# Reading a nanobody interface on an exosome protein from Candidatus Methanosuratincola

The most distinctive feature of this site is an arginine on one of the target's strands, with several of the binder's acids gathered around it. The target is an exosome protein from the archaeon Candidatus Methanosuratincola, and the binder is a nanobody. All structures and outcomes here are computed from modelled interfaces; none is a laboratory measurement.

Target sequence: MISKVSMSLICHATEDPRKVEQALLNLLPEGMRGSAQIKYTIARGHHGNEIRVASLEEEGTRAKDAVDYMTKLLPPGDLLRLRDEIDRFFDSRSALFIRFEKQKAYAGSLRLSESDDIIRVKISLQLRKGEDTKSRLLEILSLA

Starting binder sequence: EVQLVESGGGLVQAGGSLRLSCVASGINSDFDFAAWYRQPPGNERDWVATIWVRLTYYADSVKGRFTVSRDNAKNTLYLQMNSLEPEDTATYYCWDLDDKIWGQGTLVTVSS

This is the structural model for those sequences.
């Protein structure tokens, strides 16, 4: 069962925060966007080199709906890769870590990413001991 | 039961090098978003370095001398400190910005 989803990215000093926030909101179904709360974490350096991380968290049913939406947005090749290689995205202690292309999310599409400027998605799971982890992950994510 | 444990601190002469480690336990952390801070004696905690995926950021005072890196297979974050100066004397802390937890710190003392 999905308990929480956390989506985060760096807002670079030269970026428009509204566009960064839109990239996060685009991962949610439209009906959930108005009630979503985006929070910032700031790591301060000297001489104005702030690092700003924008994040959005959803729990319970809203987390499930967000994850289902993201899997529907993925093109078939990325969805197949996610399904076939799910254990590479899984932290053995109950989380999936998935990275999406930030610029594509601005534009309203979704792609798995291996680049550095990404949206980082952490999906927190409730798993029981003794379950077939790969099969259970695919079931939880509706990737059958 | 999330825990971060720093190690590798000690006494070193100016110009020397140290490598600090931060080991995560209790959860899997990929250290995709983590930072090093330091607290000089009698002063506030200062930011040192941040890692975001493969991007790295450094405070101006340590740029060119310090390198942050990670080994996700070992759940370990590193700080390589070269050309150490007495002003680098501090207790060094790692911080997992995703889970918002601190380590307990490791003391670095740089003598002249």
């Amino acid at each position: 069962m999905i308990s929480k989803v956390s989506m985060s990215l760096i807002c670079h000093a030269t970026e428009d925060p509204r566009k960064v926030e839109q990239a996060l909101l685009n991962l949610l179904p439209e009906g959930m966007r108005g009630s979503a709360q985006i929070k910032y974490t700031i790591a301060r350096g000297h001489h104005g080199n702030e690092i700003r991380v924008a994040s959005l968290e959803e729990e319970g049913t809203r987390a499930k709906d967000a994850v289902d939406y993201m899997t529907k947005l993925l093109p078939p090749g990325d969805l197949l890769r996610l399904r076939d290689e799910i254990d590479r995205f899984f932290d053995s202690r109950s989380a999936l870590f998935i990275r999406f292309e930030k610029q594509k999310a601005y534009a309203g599409s979704l792609r798995l990413s291996e680049s550095d400027d990404i949206i980082r998605v952490k999906i927190s799971l409730q798993l029981r001991k003794g379950e077939d982890t790969k099969s259970r992950l695919l079931e939880i994510l509706s990737l059958a | 039961e999330v825990q971060l444990v720093e190690s590798g601190g000690g006494l070193v002469q100016a110009g020397g090098s140290l490598r600090l480690s931060c080991v995560a336990s209790g959860i899997n952390s990929d250290f995709d978003f983590a930072a090093w801070y330091r607290q000089p004696p009698g002063n506030e905690r200062d930011w040192v370095a941040t890692i975001w995926v493969r991007l790295t950021y450094y405070a101006d005072s340590v740029k060119g001398r310090f390198t942050v890196s990670r080994d996700n297979a070992k759940n370990t974050l590193y700080l390589q400190m070269n050309s150490l100066e007495p002003e680098d004397t501090a207790t060094y802390y790692c911080w997992d910005l995703d889970d918002k937890i601190w380590g307990q710190g490791t003391l670095v003392t740089v003598s002249s």

Residue numbers simply count along each chain, without an antibody numbering scheme. The arginine is the target's R120. In the starting model, the binder's D30, D32 and D98 all form salt bridges with it. D32 also reaches the target's R99, and the binder's D99 pairs with the target's K122. Beside this basic patch lies a less polar strip, where the binder's W52 rests on the target's S8, L9 and I10 while W47 and Y57 cover I51.

Each design below is compared with the working design, meaning the best one so far. Try to answer each question before reading on.

## The second loop and the S8 to I10 strand

What does the replacement Y to F at position 57, in the second binding loop (CDR2), do to the binder's affinity for the target?

Prediction: nothing meaningful; affinity holds steady. Y57 lies against the target's I10 and I51, and F57 covers the same two residues. The replacement removes only a hydroxyl, which probably contributes little here. The working design keeps Y57.

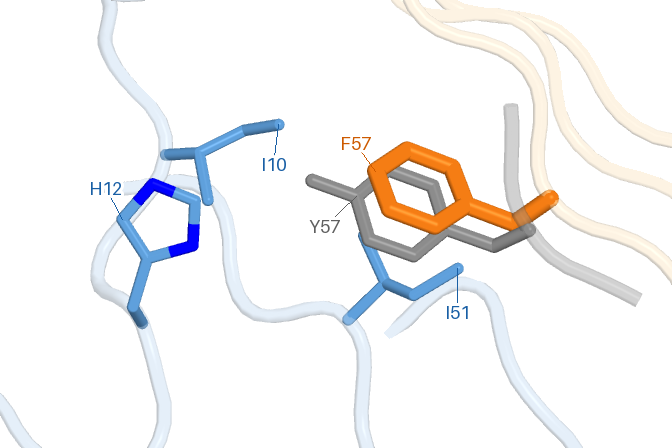
Y to F at position 57, with the old side chain in gray, the new one in orange and the target's I10, H12 and I51 in blue. The close-ups each come from a single predicted structure, whose polar contacts are dashed; the text follows the consensus of the predictions, so the two can differ.

What is W to L at position 52, also in CDR2, likely to do to binding?

Prediction: likely diminish it. W52 covers the target's S8, L9 and I10, whereas the model finds no reliable placement for L52. Leucine is greasy but has no aromatic ring, so the loss may reflect a need for a broad, flat side chain. W52 stays.

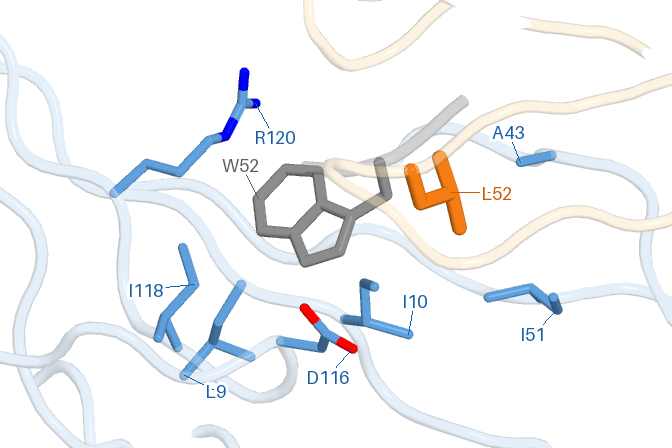
W to L at position 52, shown with the target's L9, I10, I51, I118 and R120.

How does the design with W to N at position 52 fare against the target, compared with the working design?

Prediction: it fares worse. The contacts of W52 with S8, L9 and I10 are again replaced by a side chain the model cannot place with confidence. Asparagine is small and polar, an unlikely substitute for a large ring on this strip. W52 is kept.

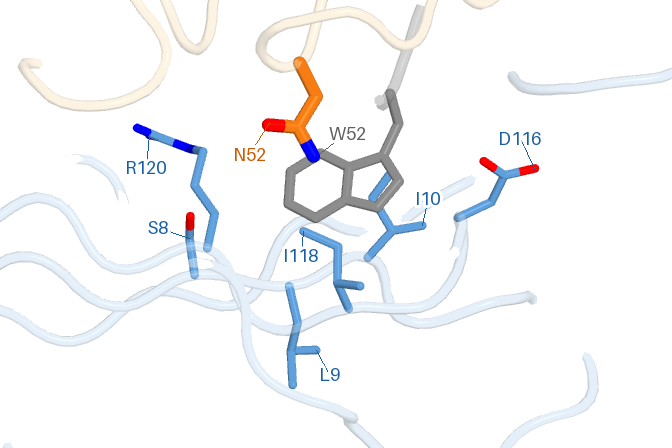
W to N at position 52, shown with the target's S8, L9, I10, D116, I118 and R120.

## The third loop and its neighbor

Does D to H at position 98, in the third binding loop (CDR3), help or harm the binder's binding?

Prediction: it harms, and by a large margin. D98 forms a salt bridge with the target's R120, while H98 has no dependable position in the model. Histidine lacks aspartate's negative charge, which probably matters beside an arginine. The working design retains D98.

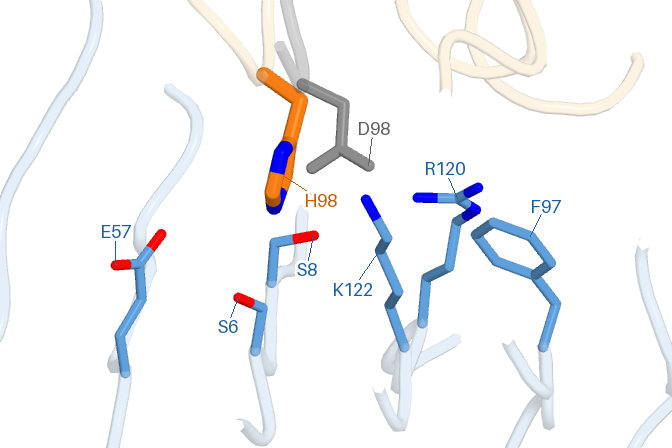
D to H at position 98, shown with the target's S8, F97, R120 and K122.

What does pairing W to I at position 52 with Y to M at position 57 do to the strength of the complex?

Prediction: it weakens it, again by a large margin. W52 gives up S8, L9 and I10, Y57 gives up I10 and I51, and neither new side chain settles reliably. Two aromatic rings leave together, which may explain the loss, but the pair cannot show how much each replacement costs. Neither is carried forward.

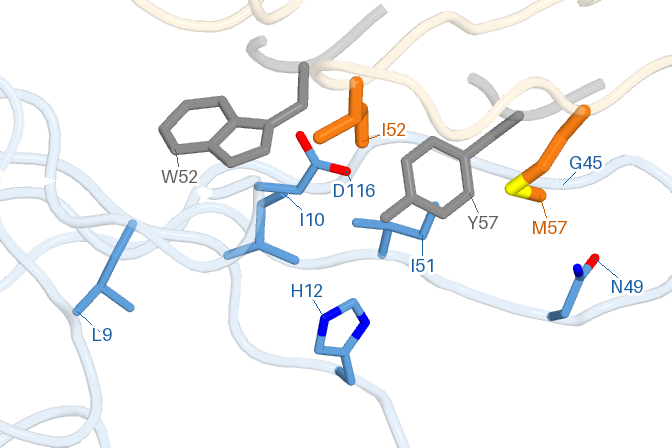
W to I at position 52 and Y to M at position 57, shown with the target's L9, I10, H12 and I51.

Is L to F at position 97, in CDR3, a gain or a loss for binding?

Prediction: seemingly a gain. L97 only grazes the target's T41, while F97 sits firmly against T41 and A43. The larger aromatic side chain probably covers more of the surface. Elsewhere, the binder's V53 now meets R120 and Y57 meets H46. This replacement stands alone, so the gain belongs to it, and F97 joins the working design.

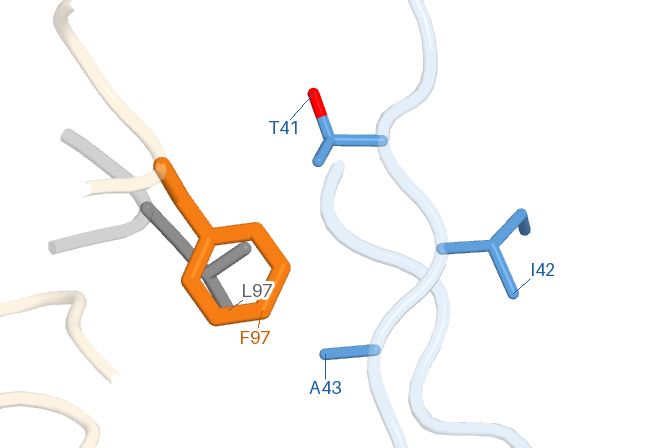
L to F at position 97, shown with the target's T41, I42 and A43.

## The first loop, near F97 and R120

What do D to V at position 30, in the first binding loop (CDR1), and L to Y at position 55, in CDR2, together do to the binder's affinity?

Prediction: they lower it. Yet V30 still rests on the target's F97, as D30 does, and Y55 adds I10 to the D116 contact that L55 already has. The only listed loss is Y57's contact with H46. The contacts do not clearly explain the result, and the pair does not show which replacement is responsible. Both are dropped.

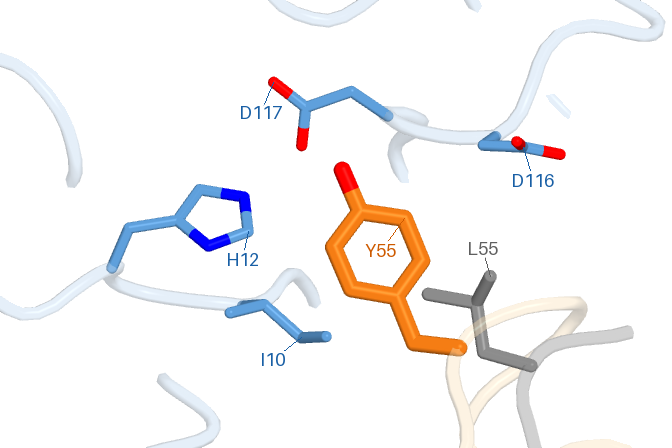
L to Y at position 55, shown with the target's I10, H12, D116 and D117.

What are D to G at position 30 and D to E at position 32, both in CDR1, likely to do to binding?

Prediction: likely diminish it. G30 loses D30's contact with F97. E32 keeps the salt bridge with R120 and adds one with R99, as expected of another acid. The binder also shifts on the target, and V53 loses R120. With two replacements and a moved pose, no single cause stands out. D30 and D32 remain.

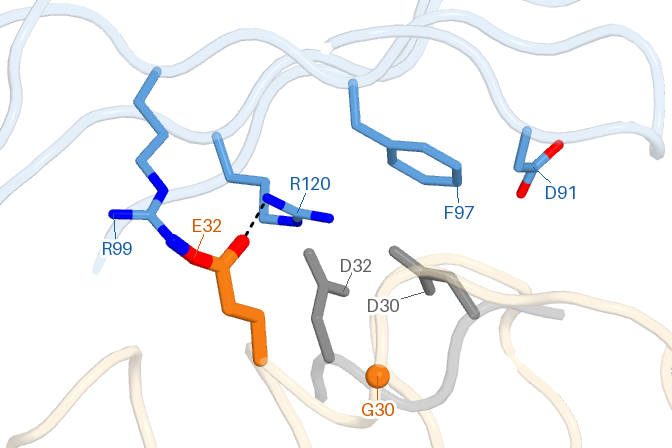
D to E at position 32 and D to G at position 30, shown with the target's D91, F97, R99 and R120.

How does the design with F to V at position 33, in CDR1, fare beside the working design?

Prediction: it fares about equally. F33 touches the target's T41, A43 and V53, while V33 touches R120 instead. The binder shifts, and its W47 picks up A43 and I51 as D30 loses F97. These gains and losses may roughly cancel. F33 stays for now.

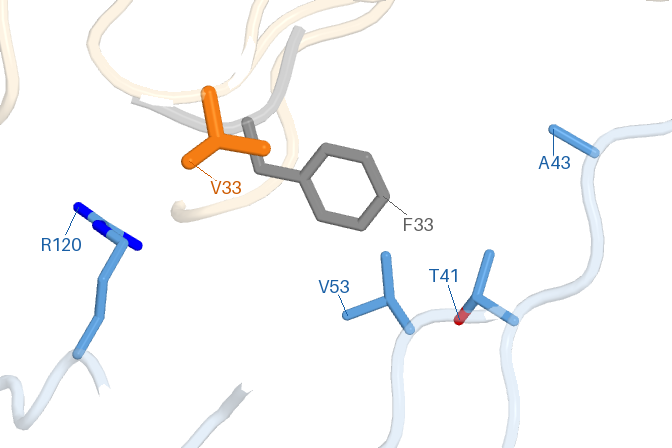
F to V at position 33, shown with the target's T41, A43, V53 and R120.

## The second loop beside the first

Do W to F at position 52 and L to A at position 55, both in CDR2, help or harm the binder's binding?

Prediction: they help. F52 keeps W52's contacts with S8, L9, I10 and R120, exchanging V53 for I118. A55 barely reaches D116, which L55 had covered. Phenylalanine is still aromatic, which probably lets it serve on this strip. The binder shifts again, and the gain belongs to the pair, since neither replacement is tested alone. F52 and A55 enter the working design.

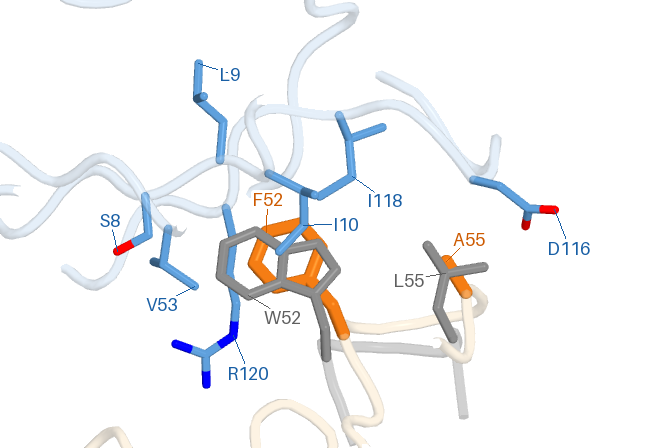
W to F at position 52 and L to A at position 55, shown with the target's S8, L9, I10, D116, I118 and R120.

What do I to E at position 27, in CDR1, and T to I at position 50, in CDR2, do to the strength of the complex?

Prediction: nothing notable. I27 only brushes the target's R93, and E27 makes no lasting contact. I50 trades T50's contact with I51 for faint touches on A43 and V53. Both sites contribute little to begin with, which may be why little changes. Neither replacement is carried forward.

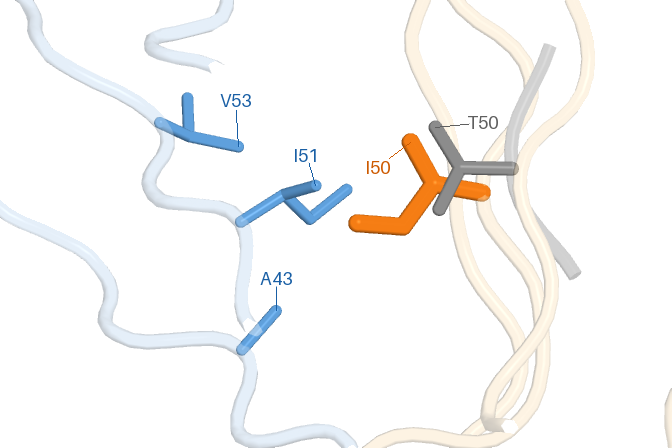
T to I at position 50, shown with the target's A43, I51 and V53.

Is F to A at position 33 a gain or a loss for binding?

Prediction: seemingly a loss, and a large one. F33 now touches S8, V53 and R120, and A33 keeps only R120. New contacts from the binder's N28 and D30 do not make up for it. Alanine is probably too small to fill the space, although V33 also kept only R120 when it was tried, so the contact list alone does not separate the two. F33 remains.

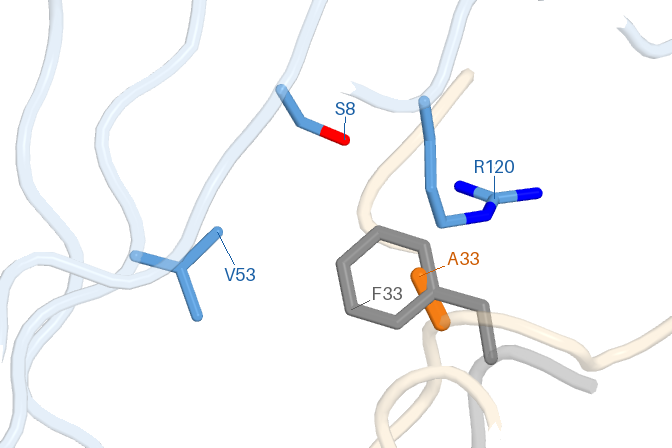
F to A at position 33, shown with the target's S8, V53 and R120.

## The acids and the outer edge

What do D to P at position 98 and D to W at position 99, both in CDR3, do to the binder's affinity?

Prediction: they lower it greatly. D98 bridges to R120 and lies against K122, while D99 bridges to the target's R93. Neither replacement can be placed with confidence. Two negative charges leave a basic surface, a likely cause, though the pair does not divide the blame. Both aspartates stay.

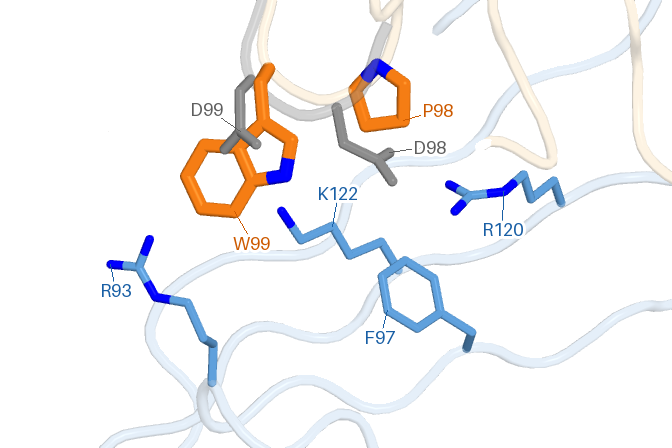
D to P at position 98 and D to W at position 99, shown with the target's R93, F97, R120 and K122.

What are F to V at position 33 and R to G at position 54, in CDR2, likely to do to binding?

Prediction: likely enhance it. V33 keeps R120 but loses S8 and V53. R54 barely touches E114 and D116, so G54 gives up little. Elsewhere, I27's backbone gains a hydrogen bond to R93, and D46 gains one to H46. V33 made no real difference in an earlier background, but that does not prove G54 is the source of the gain. Both replacements are carried forward.

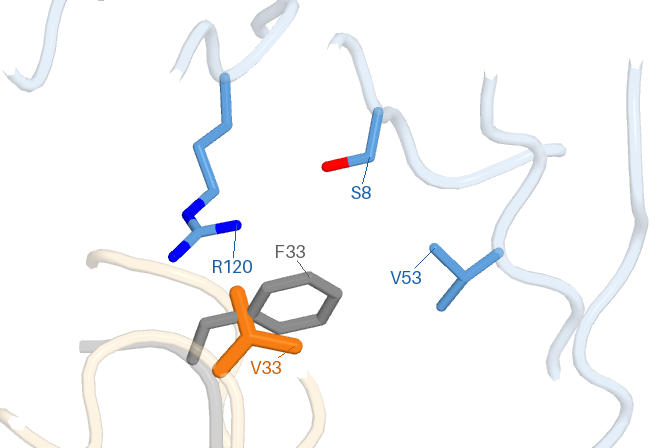
F to V at position 33, shown with the target's S8, V53 and R120.

How does the design with D to N at position 30 fare against the working design?

Prediction: it fares about equally. D30 sits near the target's D91, a like charge, and also rests on F97. N30 keeps F97 and forms a hydrogen bond with D91. Relief from repulsion may be offset by lost contacts elsewhere, including I27's backbone bond to R93. D30 stays.

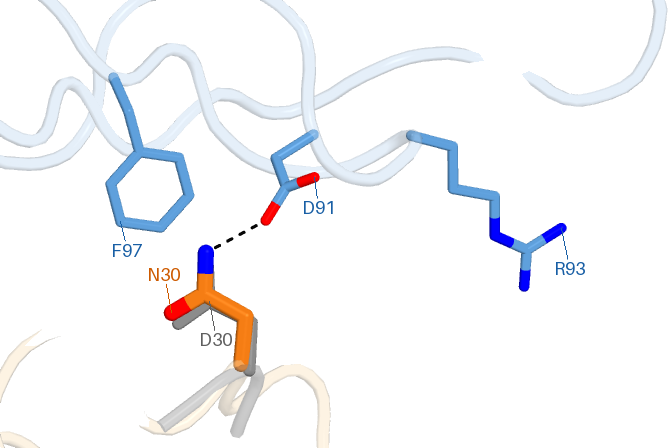
D to N at position 30, shown with the target's D91, R93 and F97.

Do N to D at position 28 and D to N at position 30, both in CDR1, help or harm binding?

Prediction: neither, really. D28 gains a salt bridge with K122, as an acid beside a lysine can, and N30 still covers F97. Against that, I27's backbone loses R93 and D32 loses its packing on R120, so the changes may balance. The working design is unchanged.

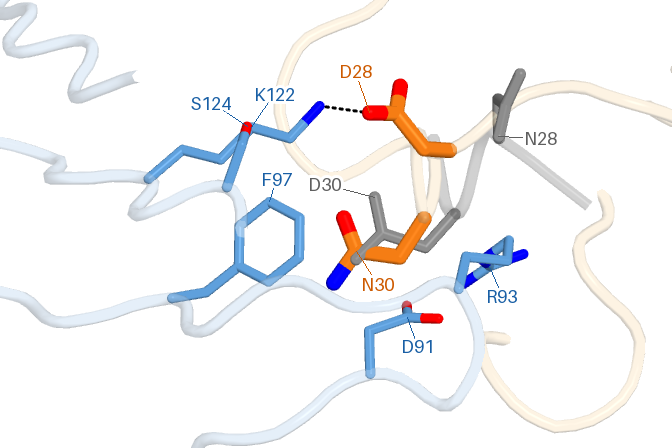
N to D at position 28 and D to N at position 30, shown with the target's D91, R93, F97 and K122.

What do D to N at position 30 and D to N at position 99 do to the strength of the complex?

Prediction: nothing notable. N30 keeps F97, and position 99 has no steady target contact before or after, so its charge probably matters little in this pose. I27's backbone bond to R93 is lost again. Neither replacement is adopted.

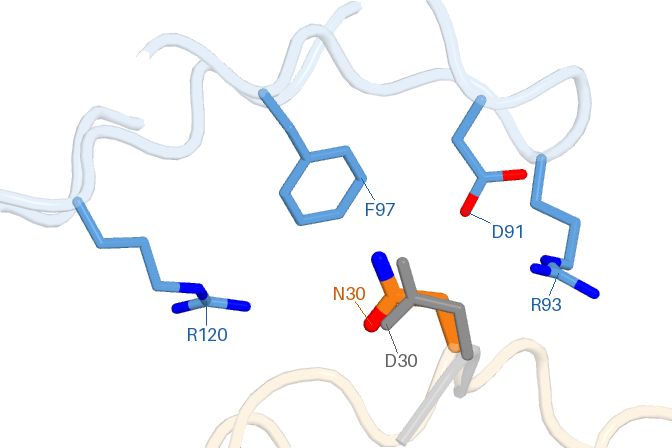
D to N at position 30, shown with the target's D91, R93, F97 and R120.

## The complete interface

The overall best is the design carrying F97, F52, A55, V33 and G54. It is predicted to bind far better than the starting design.

Final binder sequence: EVQLVESGGGLVQAGGSLRLSCVASGINSDFDVAAWYRQPPGNERDWVATIFVGATYYADSVKGRFTVSRDNAKNTLYLQMNSLEPEDTATYYCWDFDDKIWGQGTLVTVSS

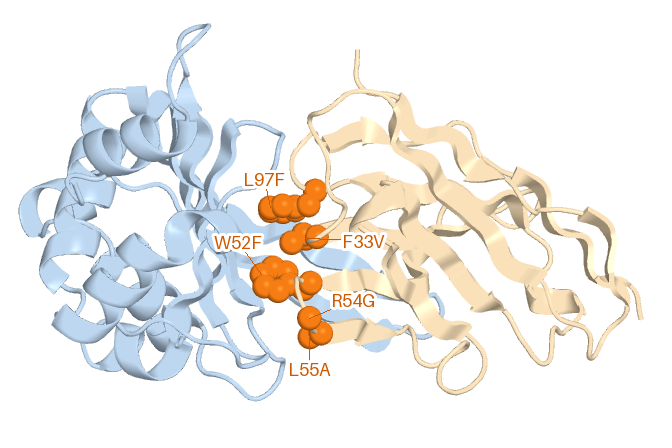
The whole final complex, with the target in pale blue, the binder in pale orange and the side chains that differ from the start as orange spheres.

## What this target wants from a binder

The predictions favor an acid at position 98, facing the target's R120 and K122. Histidine there does great harm, as does proline when paired with a change at 99. An acid at 32 also bridges to R120; glutamate keeps that bridge, but it was tried only alongside G30.

They favor an aromatic ring at position 52, over S8, L9 and I10. Leucine and asparagine both fall short, and isoleucine fails in a pair. Phenylalanine succeeds alongside A55, so whether it beats tryptophan by itself is unsettled. At 97, phenylalanine improves on leucine on its own evidence. At 57, tyrosine and phenylalanine serve equally.

Position 33 accepts phenylalanine or valine, but alanine appears too small. Small residues at 54 and 55 are acceptable within the successful pairs, though their separate effects are unknown. Position 30 tolerates asparagine, while valine and glycine appear only in weaker pairs.

Above all, the predictions advise against removing the acid at 98 or the ring at 52. Changes at 27, 28, 50 and 99 offer little, except that tryptophan at 99 was tried only in a pair that failed.